# Substitutions in a minibinder against an MmcQ/YjbR family protein

The target is a bacterial DNA-binding protein of the MmcQ/YjbR family.

Target sequence: MKKNDLIEYIRTNYGSAPDYPWIKYPDYAVFRHRGNAKWFAIIMSVSADKIGAGDAEKVVDIVNVKAAPEMVGSLRLKDGIYPAYHMNKEHWVTIILDAEFSSEELKSLIDDSYRLTW

Starting binder sequence: GPEHYFIFPSGSEDDPDRAILYNPRNGVELDYDKVEHIDDVMAFVKEVFTKEEIREVLAEMRRKYPRPSRLYRRLKELANQ

Predicted structure:
């Protein structure tokens, strides 16, 4: 699932419009619960070397999501899942947004994050 | 309040290997470690925490850790901008 498809999916299924709080990074998007303002997803475009996914010349779209801490280790063994960029690496993971990562698995991980941040 | 911010240094007080900055208002847990560039971490701190919240974190760090760290000095710069 690509970045723009994910933004629309989150808006439609969770009623969460993206916030863009970084002037320096105008395409970084934060998704918050409507009732408690907690963050449940953060979409960024970063150099692939920042997450260990390739060289600095390659830009990748990613999403950070919260995961059950007992699942974080096993999740990071999957292709396209990495230690969380910026967020607590024991409670969050980073997922590549490309055509190859399963849309069904991505939606499940977004839903898990939404429930864990309730 | 300041007792809601968690900082878990695992290294020396002067240059901790890891620190977690938790903001209970938005539930965000920022992970500072020496592998990530501190400038990138500070960009997130600036948006996750208000200046008033950063000052509360600094006050808590001063009570818990007698010597200023790299993290403390960078947070102080943000609070004074």
């Amino acid at each position: 699932m690509k970045k723009n498809d994910l933004i629309e999916y989150i808006r439609t299924n969770y009623g969460s419009a993206p916030d863009y709080p970084w002037i320096k990074y105008p395409d970084y998007a934060v998704f918050r619960h409507r009732g408690n303002a907690k963050w449940f997803a953060i979409i960024m475009s970063v150099s692939a070397d920042k997450i260990g996914a390739g060289d600095a010349e390659k830009v990748v779209d990613i999403v950070n999501v919260k995961a059950a801490p007992e699942m974080v280790g096993s999740l990071r063994l999957k292709d396209g899942i990495y230690p969380a960029y910026h967020m607590n690496k024991e409670h969050w993971v980073t997922i590549i947004l490309d055509a190859e990562f399963s849309s069904e698995e991505l939606k499940s991980l977004i839903d898990d994050s939404y429930r864990l941040t309730w | 309040g300041p007792e809601h911010y968690f900082i878990f240094p695992s290294g020396s007080e002067d240059d901790p290997d890891r620190a977690i900055l938790y903001n209970p208002r938005n539930g965000v847990e920022l992970d500072y470690d020496k592998v990530e560039h501190i400038d990138d971490v500070m960009a997130f701190v600036k948006e996750v925490f208000t200046k008033e919240e950063i000052r509360e974190v600094l006050a808590e760090m001063r009570r818990k850790y007698p010597r200023p760290s790299r993290l403390y000095r960078r947070l102080k710069e943000l609070a004074n901008q």

All structures and outcomes here are computed predictions, and none is a laboratory measurement.

## 1. Aspartate at position 43

With aspartate in place of Ala43, in the binder's first helix, the mutant scores above the starting sequence. Alanine offers only a backbone hydrogen bond to target Trp22. Aspartate keeps it, adds a salt bridge to target Lys24, and both hydrogen-bonds to and rests against target Tyr25. A carboxylate appears well suited to the amine and hydroxyl on this loop. The mutant becomes the parent sequence, the design on which further substitutions are made.

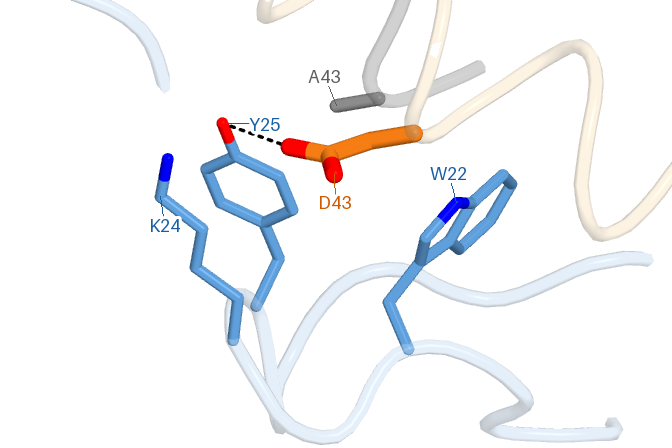
Aspartate (orange) in place of binder Ala43 (gray), with target Trp22, Lys24 and Tyr25 in blue. Only one of the repeated predictions is pictured each time, with dashes for its possible hydrogen bonds; the text goes by what most predictions agree on, which may be fewer bonds.

## 2. Serine at position 44

Serine in place of Phe44, in the same helix, gives a poorer predicted binder. The phenyl ring lies against target Trp22, Tyr28, Met44 and His86. Serine touches Trp22 and hydrogen-bonds to His86 but misses the other two, and binder Asp40 and Asp43 each lose a hydrogen bond. A small hydroxyl probably cannot replace a ring buried among mostly aromatic neighbors.

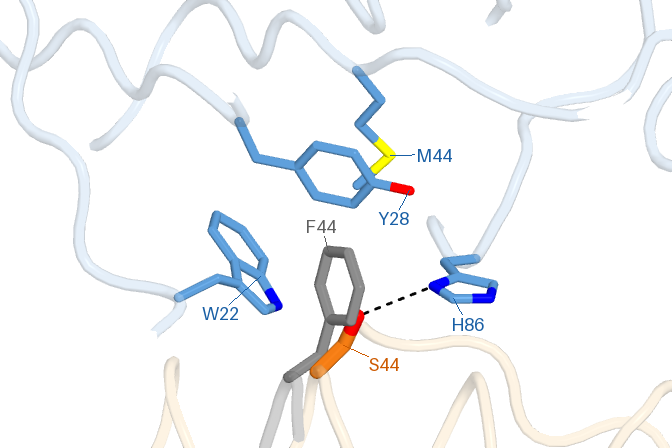
Serine in place of binder Phe44, with target Trp22, Tyr28, Met44 and His86.

## 3. Serine at position 31

Serine in place of Asp31, in the binder's third strand, scores about level with the parent sequence. The backbone hydrogen bond with target His86 and the contact with Met87 survive, while packing against target Asn88 and a hydrogen bond to the Lys89 backbone disappear. Those last two interactions seem to contribute little. Asp31 is retained.

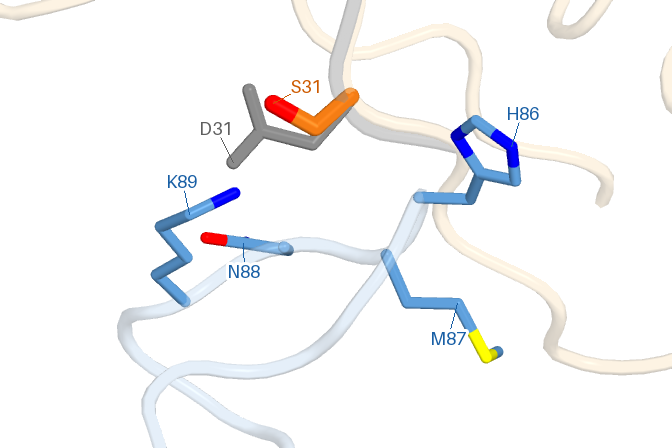
Serine in place of binder Asp31, with target His86, Met87, Asn88 and Lys89.

## 4. Leucine at position 48

Leucine in place of Val48, in the first helix, scores far below the parent sequence. Both side chains touch target Trp39, so the contacts do not explain the drop. The longer leucine may fit poorly in the available space.

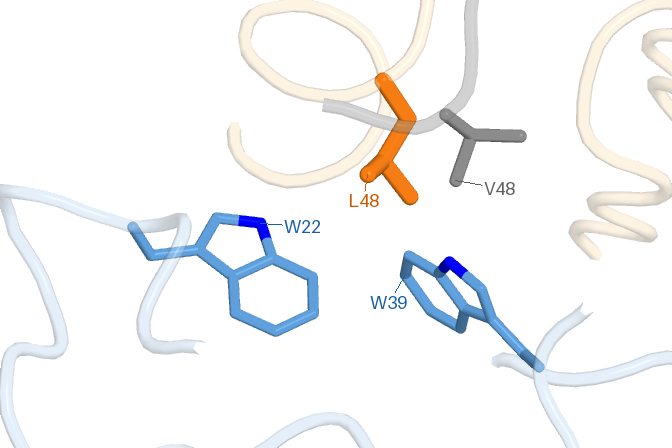
Leucine in place of binder Val48, with target Trp22 and Trp39.

## 5. Leucine at position 20

With leucine in place of Ile20, in the second strand, the mutant is a much poorer predicted binder. Isoleucine rests against target Asn88, but the mutant cannot be placed reliably on the target, leaving its contacts unknown. Side chains branched at the beta carbon generally favor strands, so isoleucine may also support the binder's fold.

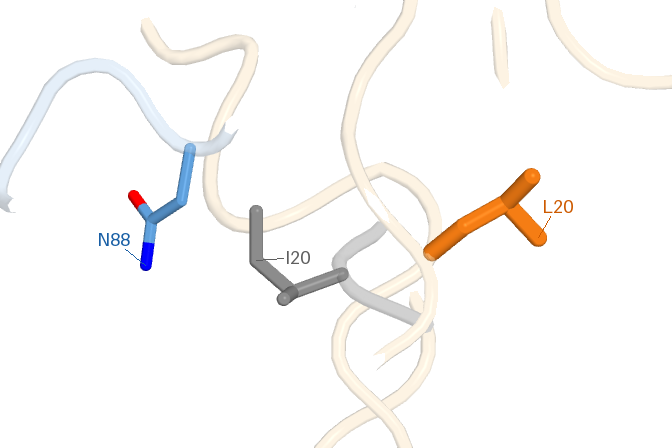
Leucine in place of binder Ile20, overlaid on the parent pose beside target Asn88.

## 6. Methionine at position 29

Methionine in place of Glu29, in the third strand, scores far below the parent sequence. Both residues pair with the backbone of target Asn88 and lie against it, but only glutamate touches and hydrogen-bonds to target His91. Binder Ile20 and Asp31 also each lose a packing contact, although Asp31 gains a hydrogen bond to target Asn88. Since methionine is similar in length, the missing carboxylate is the likely cause.

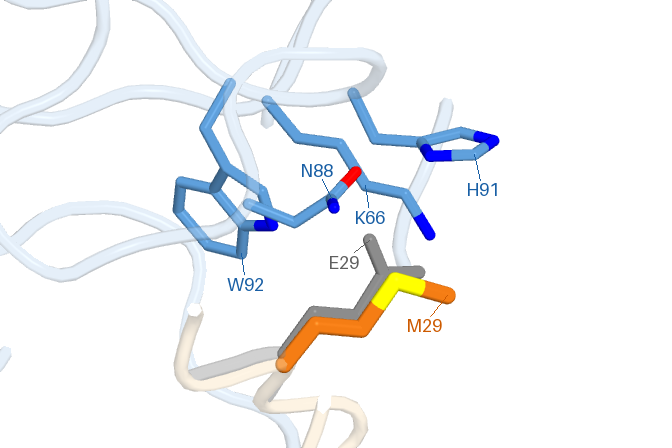
Methionine in place of binder Glu29, with target Lys66, Asn88, His91 and Trp92.

## 7. Tyrosine at position 31

Tyrosine in place of Asp31 makes a much poorer predicted binder. Aspartate sits along the target loop from His86 to Lys89, whereas the mutant's position is too uncertain to assign contacts. Because serine is tolerated here, the ring's bulk is a more plausible problem than the loss of charge.

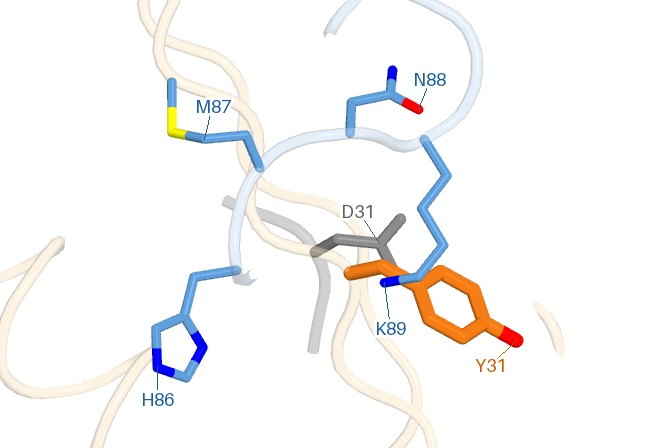
Tyrosine in place of binder Asp31, overlaid on the parent pose with target His86 through Lys89.

## 8. Valine at position 47

Valine in place of Glu47, in the first helix, yields a better predicted binder. Glutamate lies against target Pro21 and Trp22, and valine meets these and Trp39 too. A nonpolar side chain probably suits these rings better than a charged one. The gain comes even though binder Asp40 loses its hydrogen bond to target Tyr25 and binder Phe44 its contact with target Tyr28. Val47 joins Asp43 in the parent sequence.

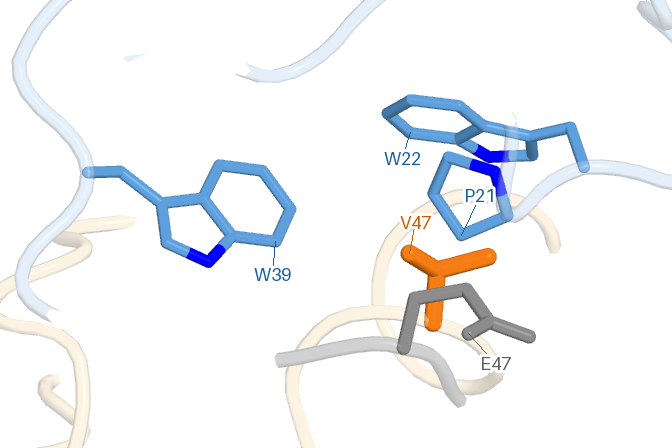
Valine in place of binder Glu47, with target Pro21, Trp22 and Trp39.

## 9. Tyrosine at position 29

With tyrosine in place of Glu29, the mutant scores far below the parent sequence. Backbone pairing and packing with target Asn88 persist, but the hydrogen bonds that glutamate now makes to target His91 and Trp92 are gone. Binder Asp31 again trades contact with target Met87 for a hydrogen bond to Asn88. Like methionine, a bulky phenol seems unable to stand in for the carboxylate.

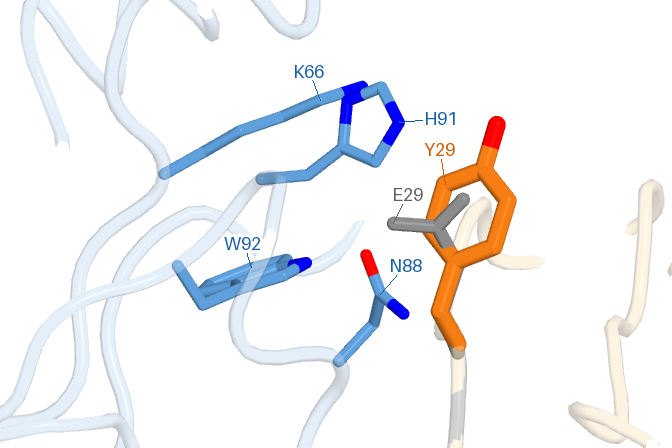
Tyrosine in place of binder Glu29, with target Lys66, Asn88, His91 and Trp92.

## 10. Alanine at position 24

Alanine in place of Pro24, in a binder loop, leaves predicted binding essentially unchanged. Either residue hydrogen-bonds to target Lys38 through its own backbone, which may explain why the exchange matters so little. The parent sequence keeps Pro24.

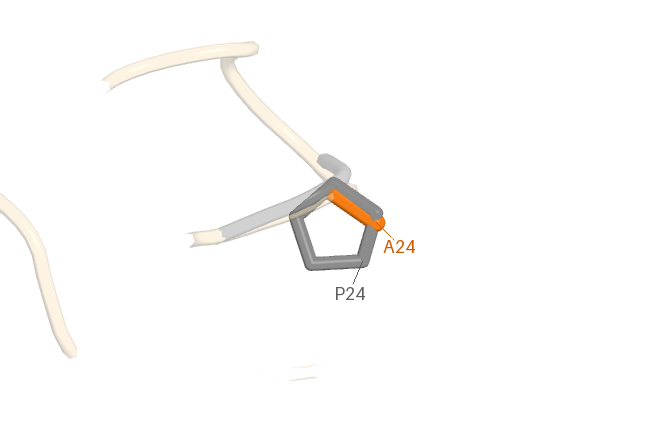
Alanine in place of binder Pro24, with no target residue near enough to be drawn.

## 11. Glutamate at position 40

Glutamate in place of Asp40, in the first helix, scores above the parent sequence. Both acids form a salt bridge with target Lys50, but glutamate also hydrogen-bonds to target Tyr85 and His86, presumably because its extra methylene extends its reach. Binder Phe44 regains contact with target Tyr28 as well. Glu40 is carried forward with Asp43 and Val47.

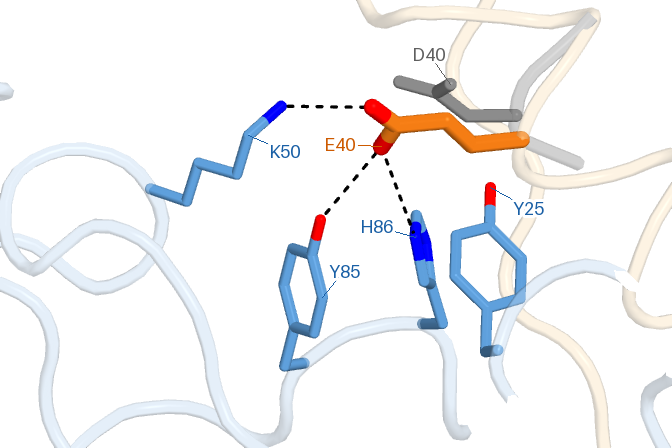
Glutamate in place of binder Asp40, with target Tyr25, Lys50, Tyr85 and His86.

## 12. Glutamate at position 47

Glutamate in place of Val47 restores the starting residue and gives a poorer predicted binder. It touches target Pro21, Trp22 and Trp39, as valine does, and even adds a salt bridge to target Arg32. Among other changes, binder Arg18 approaches the like charge of target Lys89, and binder Glu29 loses a hydrogen bond to target Asn88. These shifts, or the cost of holding a charge against nonpolar rings, may outweigh the salt bridge.

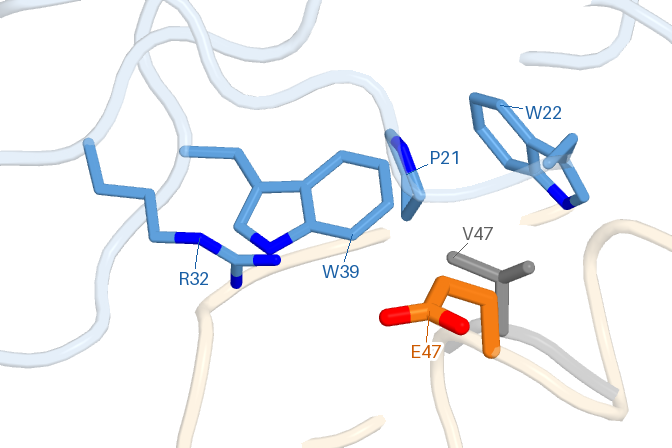
Glutamate in place of binder Val47, with target Pro21, Trp22, Arg32 and Trp39.

## 13. Arginine at position 44

Arginine in place of Phe44 scores far below the parent sequence. The ring's packing against target Trp22, Tyr28, Met44 and His86 vanishes, and arginine finds no consistent partner. The binder shifts on the target, and its Glu29, Asp31 and Glu40 each lose a hydrogen bond. This largely nonpolar site apparently accommodates a long, charged side chain badly.

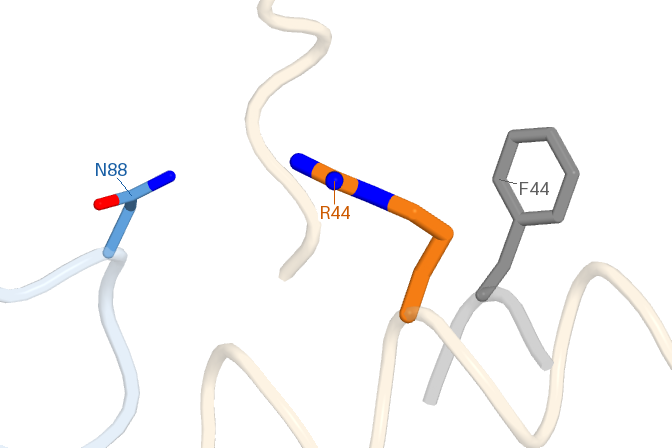
Arginine in place of binder Phe44, with the parent overlaid on the mutant's pose and target Asn88 shown.

## 14. Glutamine at position 44

With glutamine in place of Phe44, the mutant is a much poorer predicted binder. No dependable arrangement on the target emerges, so new contacts cannot be described. Glutamine is neutral, and together with serine and arginine it suggests that the main loss is the hydrophobic ring itself.

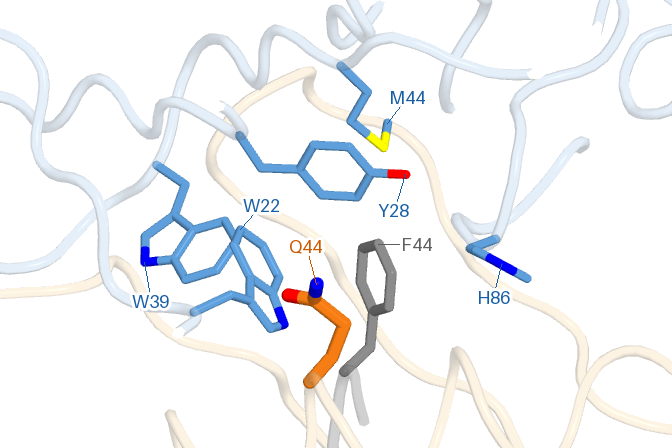
Glutamine in place of binder Phe44, overlaid on the parent pose with target Trp22, Tyr28, Trp39, Met44 and His86.

## 15. Alanine at position 47

Alanine in place of Val47 scores below the parent sequence. It still touches target Pro21 and Trp22 but falls short of Trp39, and binder Glu29 loses a hydrogen bond to target Asn88. Position 47 appears to need some volume as well as nonpolar character.

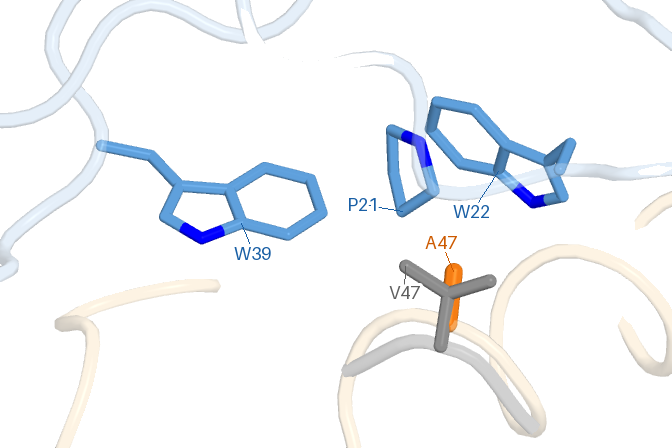
Alanine in place of binder Val47, with target Pro21, Trp22 and Trp39.

## 16. Proline at position 31

Proline in place of Asp31 produces a poorer predicted binder. It lies against target His86, Met87 and Asn88 but lacks aspartate's hydrogen bonds to the His86 and Lys89 backbones. Binder Glu29 and Glu40 each lose a hydrogen bond too. Proline has no amide hydrogen and restricts strand geometry. Since the tolerated serine keeps the backbone pairing with target His86, losing that pairing is probably what hurts.

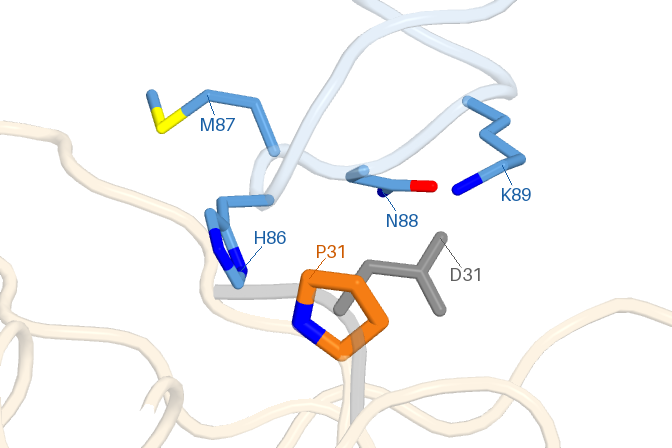
Proline in place of binder Asp31, with target His86, Met87, Asn88 and Lys89.

## 17. Glycine at position 47

With glycine in place of Val47, the mutant scores below the parent sequence. Glycine only grazes target Pro21, Trp22 and Trp39, against which valine sits, and it may loosen the helix. Binder Asp43 and Phe44 gain contacts, but binder Arg25 nears the like-charged target Arg32, and binder Glu40 loses its hydrogen bond to target Tyr85. As with alanine, reduced packing is a likely explanation.

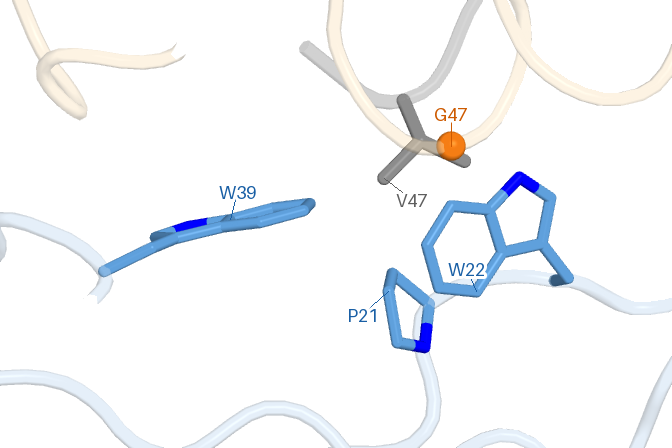
Glycine in place of binder Val47, with target Pro21, Trp22 and Trp39.

## 18. Serine at position 29

Serine in place of Glu29 gives a poorer predicted binder. It preserves glutamate's packing and hydrogen bonding with target Asn88 but reaches neither His91 nor Trp92. Serine, methionine and tyrosine all keep the backbone pairing yet score below glutamate, which suggests that this position needs both length and a good hydrogen-bond acceptor.

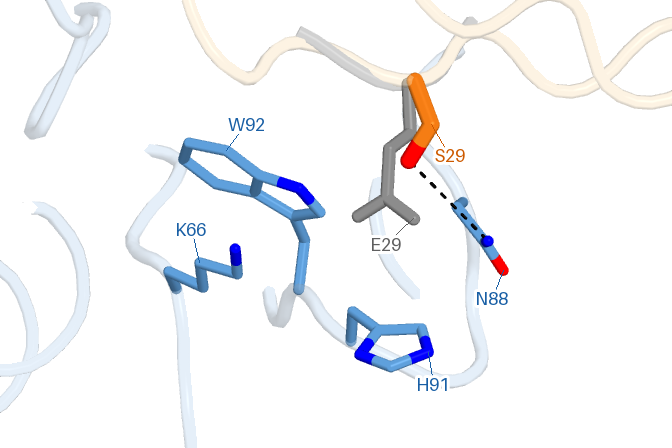
Serine in place of binder Glu29, with target Lys66, Asn88, His91 and Trp92.

## The resulting design

The best design is mutant 11, with glutamate in place of Asp40, aspartate in place of Ala43 and valine in place of Glu47. It scores far above the starting sequence, and its interface is predicted with confidence.

Final binder sequence: GPEHYFIFPSGSEDDPDRAILYNPRNGVELDYDKVEHIDEVMDFVKVVFTKEEIREVLAEMRRKYPRPSRLYRRLKELANQ

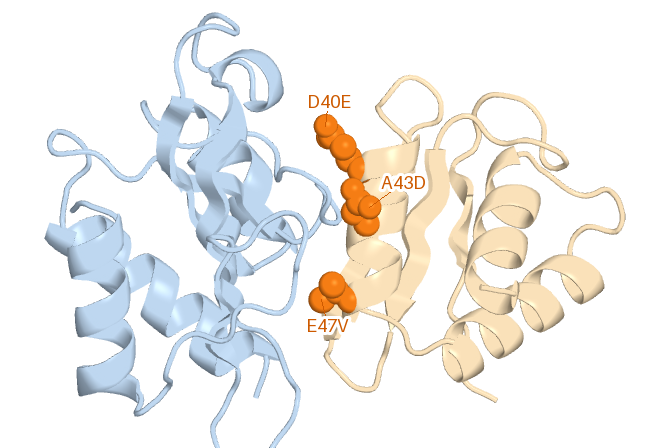
The final complex, with the target pale blue, the binder pale orange and the side chains that differ from the start as orange spheres.

## What the target wants from a binder

The predictions favor an interface carried mainly by the binder's first helix and third strand. In the helix, they favor a nonpolar cluster: Phe44 against target Trp22, Tyr28, Met44 and His86, Val47 against target Pro21, Trp22 and Trp39, and Val48 against target Trp39. Acids do well beside this cluster, with Glu40 reaching target Lys50, Tyr85 and His86, and Asp43 meeting target Lys24 and Tyr25.

In the strand, they favor backbone pairing of binder positions 29 and 31 with target Asn88 and His86. Position 29 does best with glutamate, which extends to target His91 and Trp92, while position 31 accepts a small polar residue, aspartate or serine. Elsewhere in the binder, position 20 prefers isoleucine, and position 24 tolerates proline or alanine.

The predictions disfavor polar or charged replacements for Phe44, glutamate or very small residues at 47, loss of the carboxylate at 29, and tyrosine or proline at 31. Even leucine, a seemingly conservative choice at 20 or 48, sharply lowers predicted binding.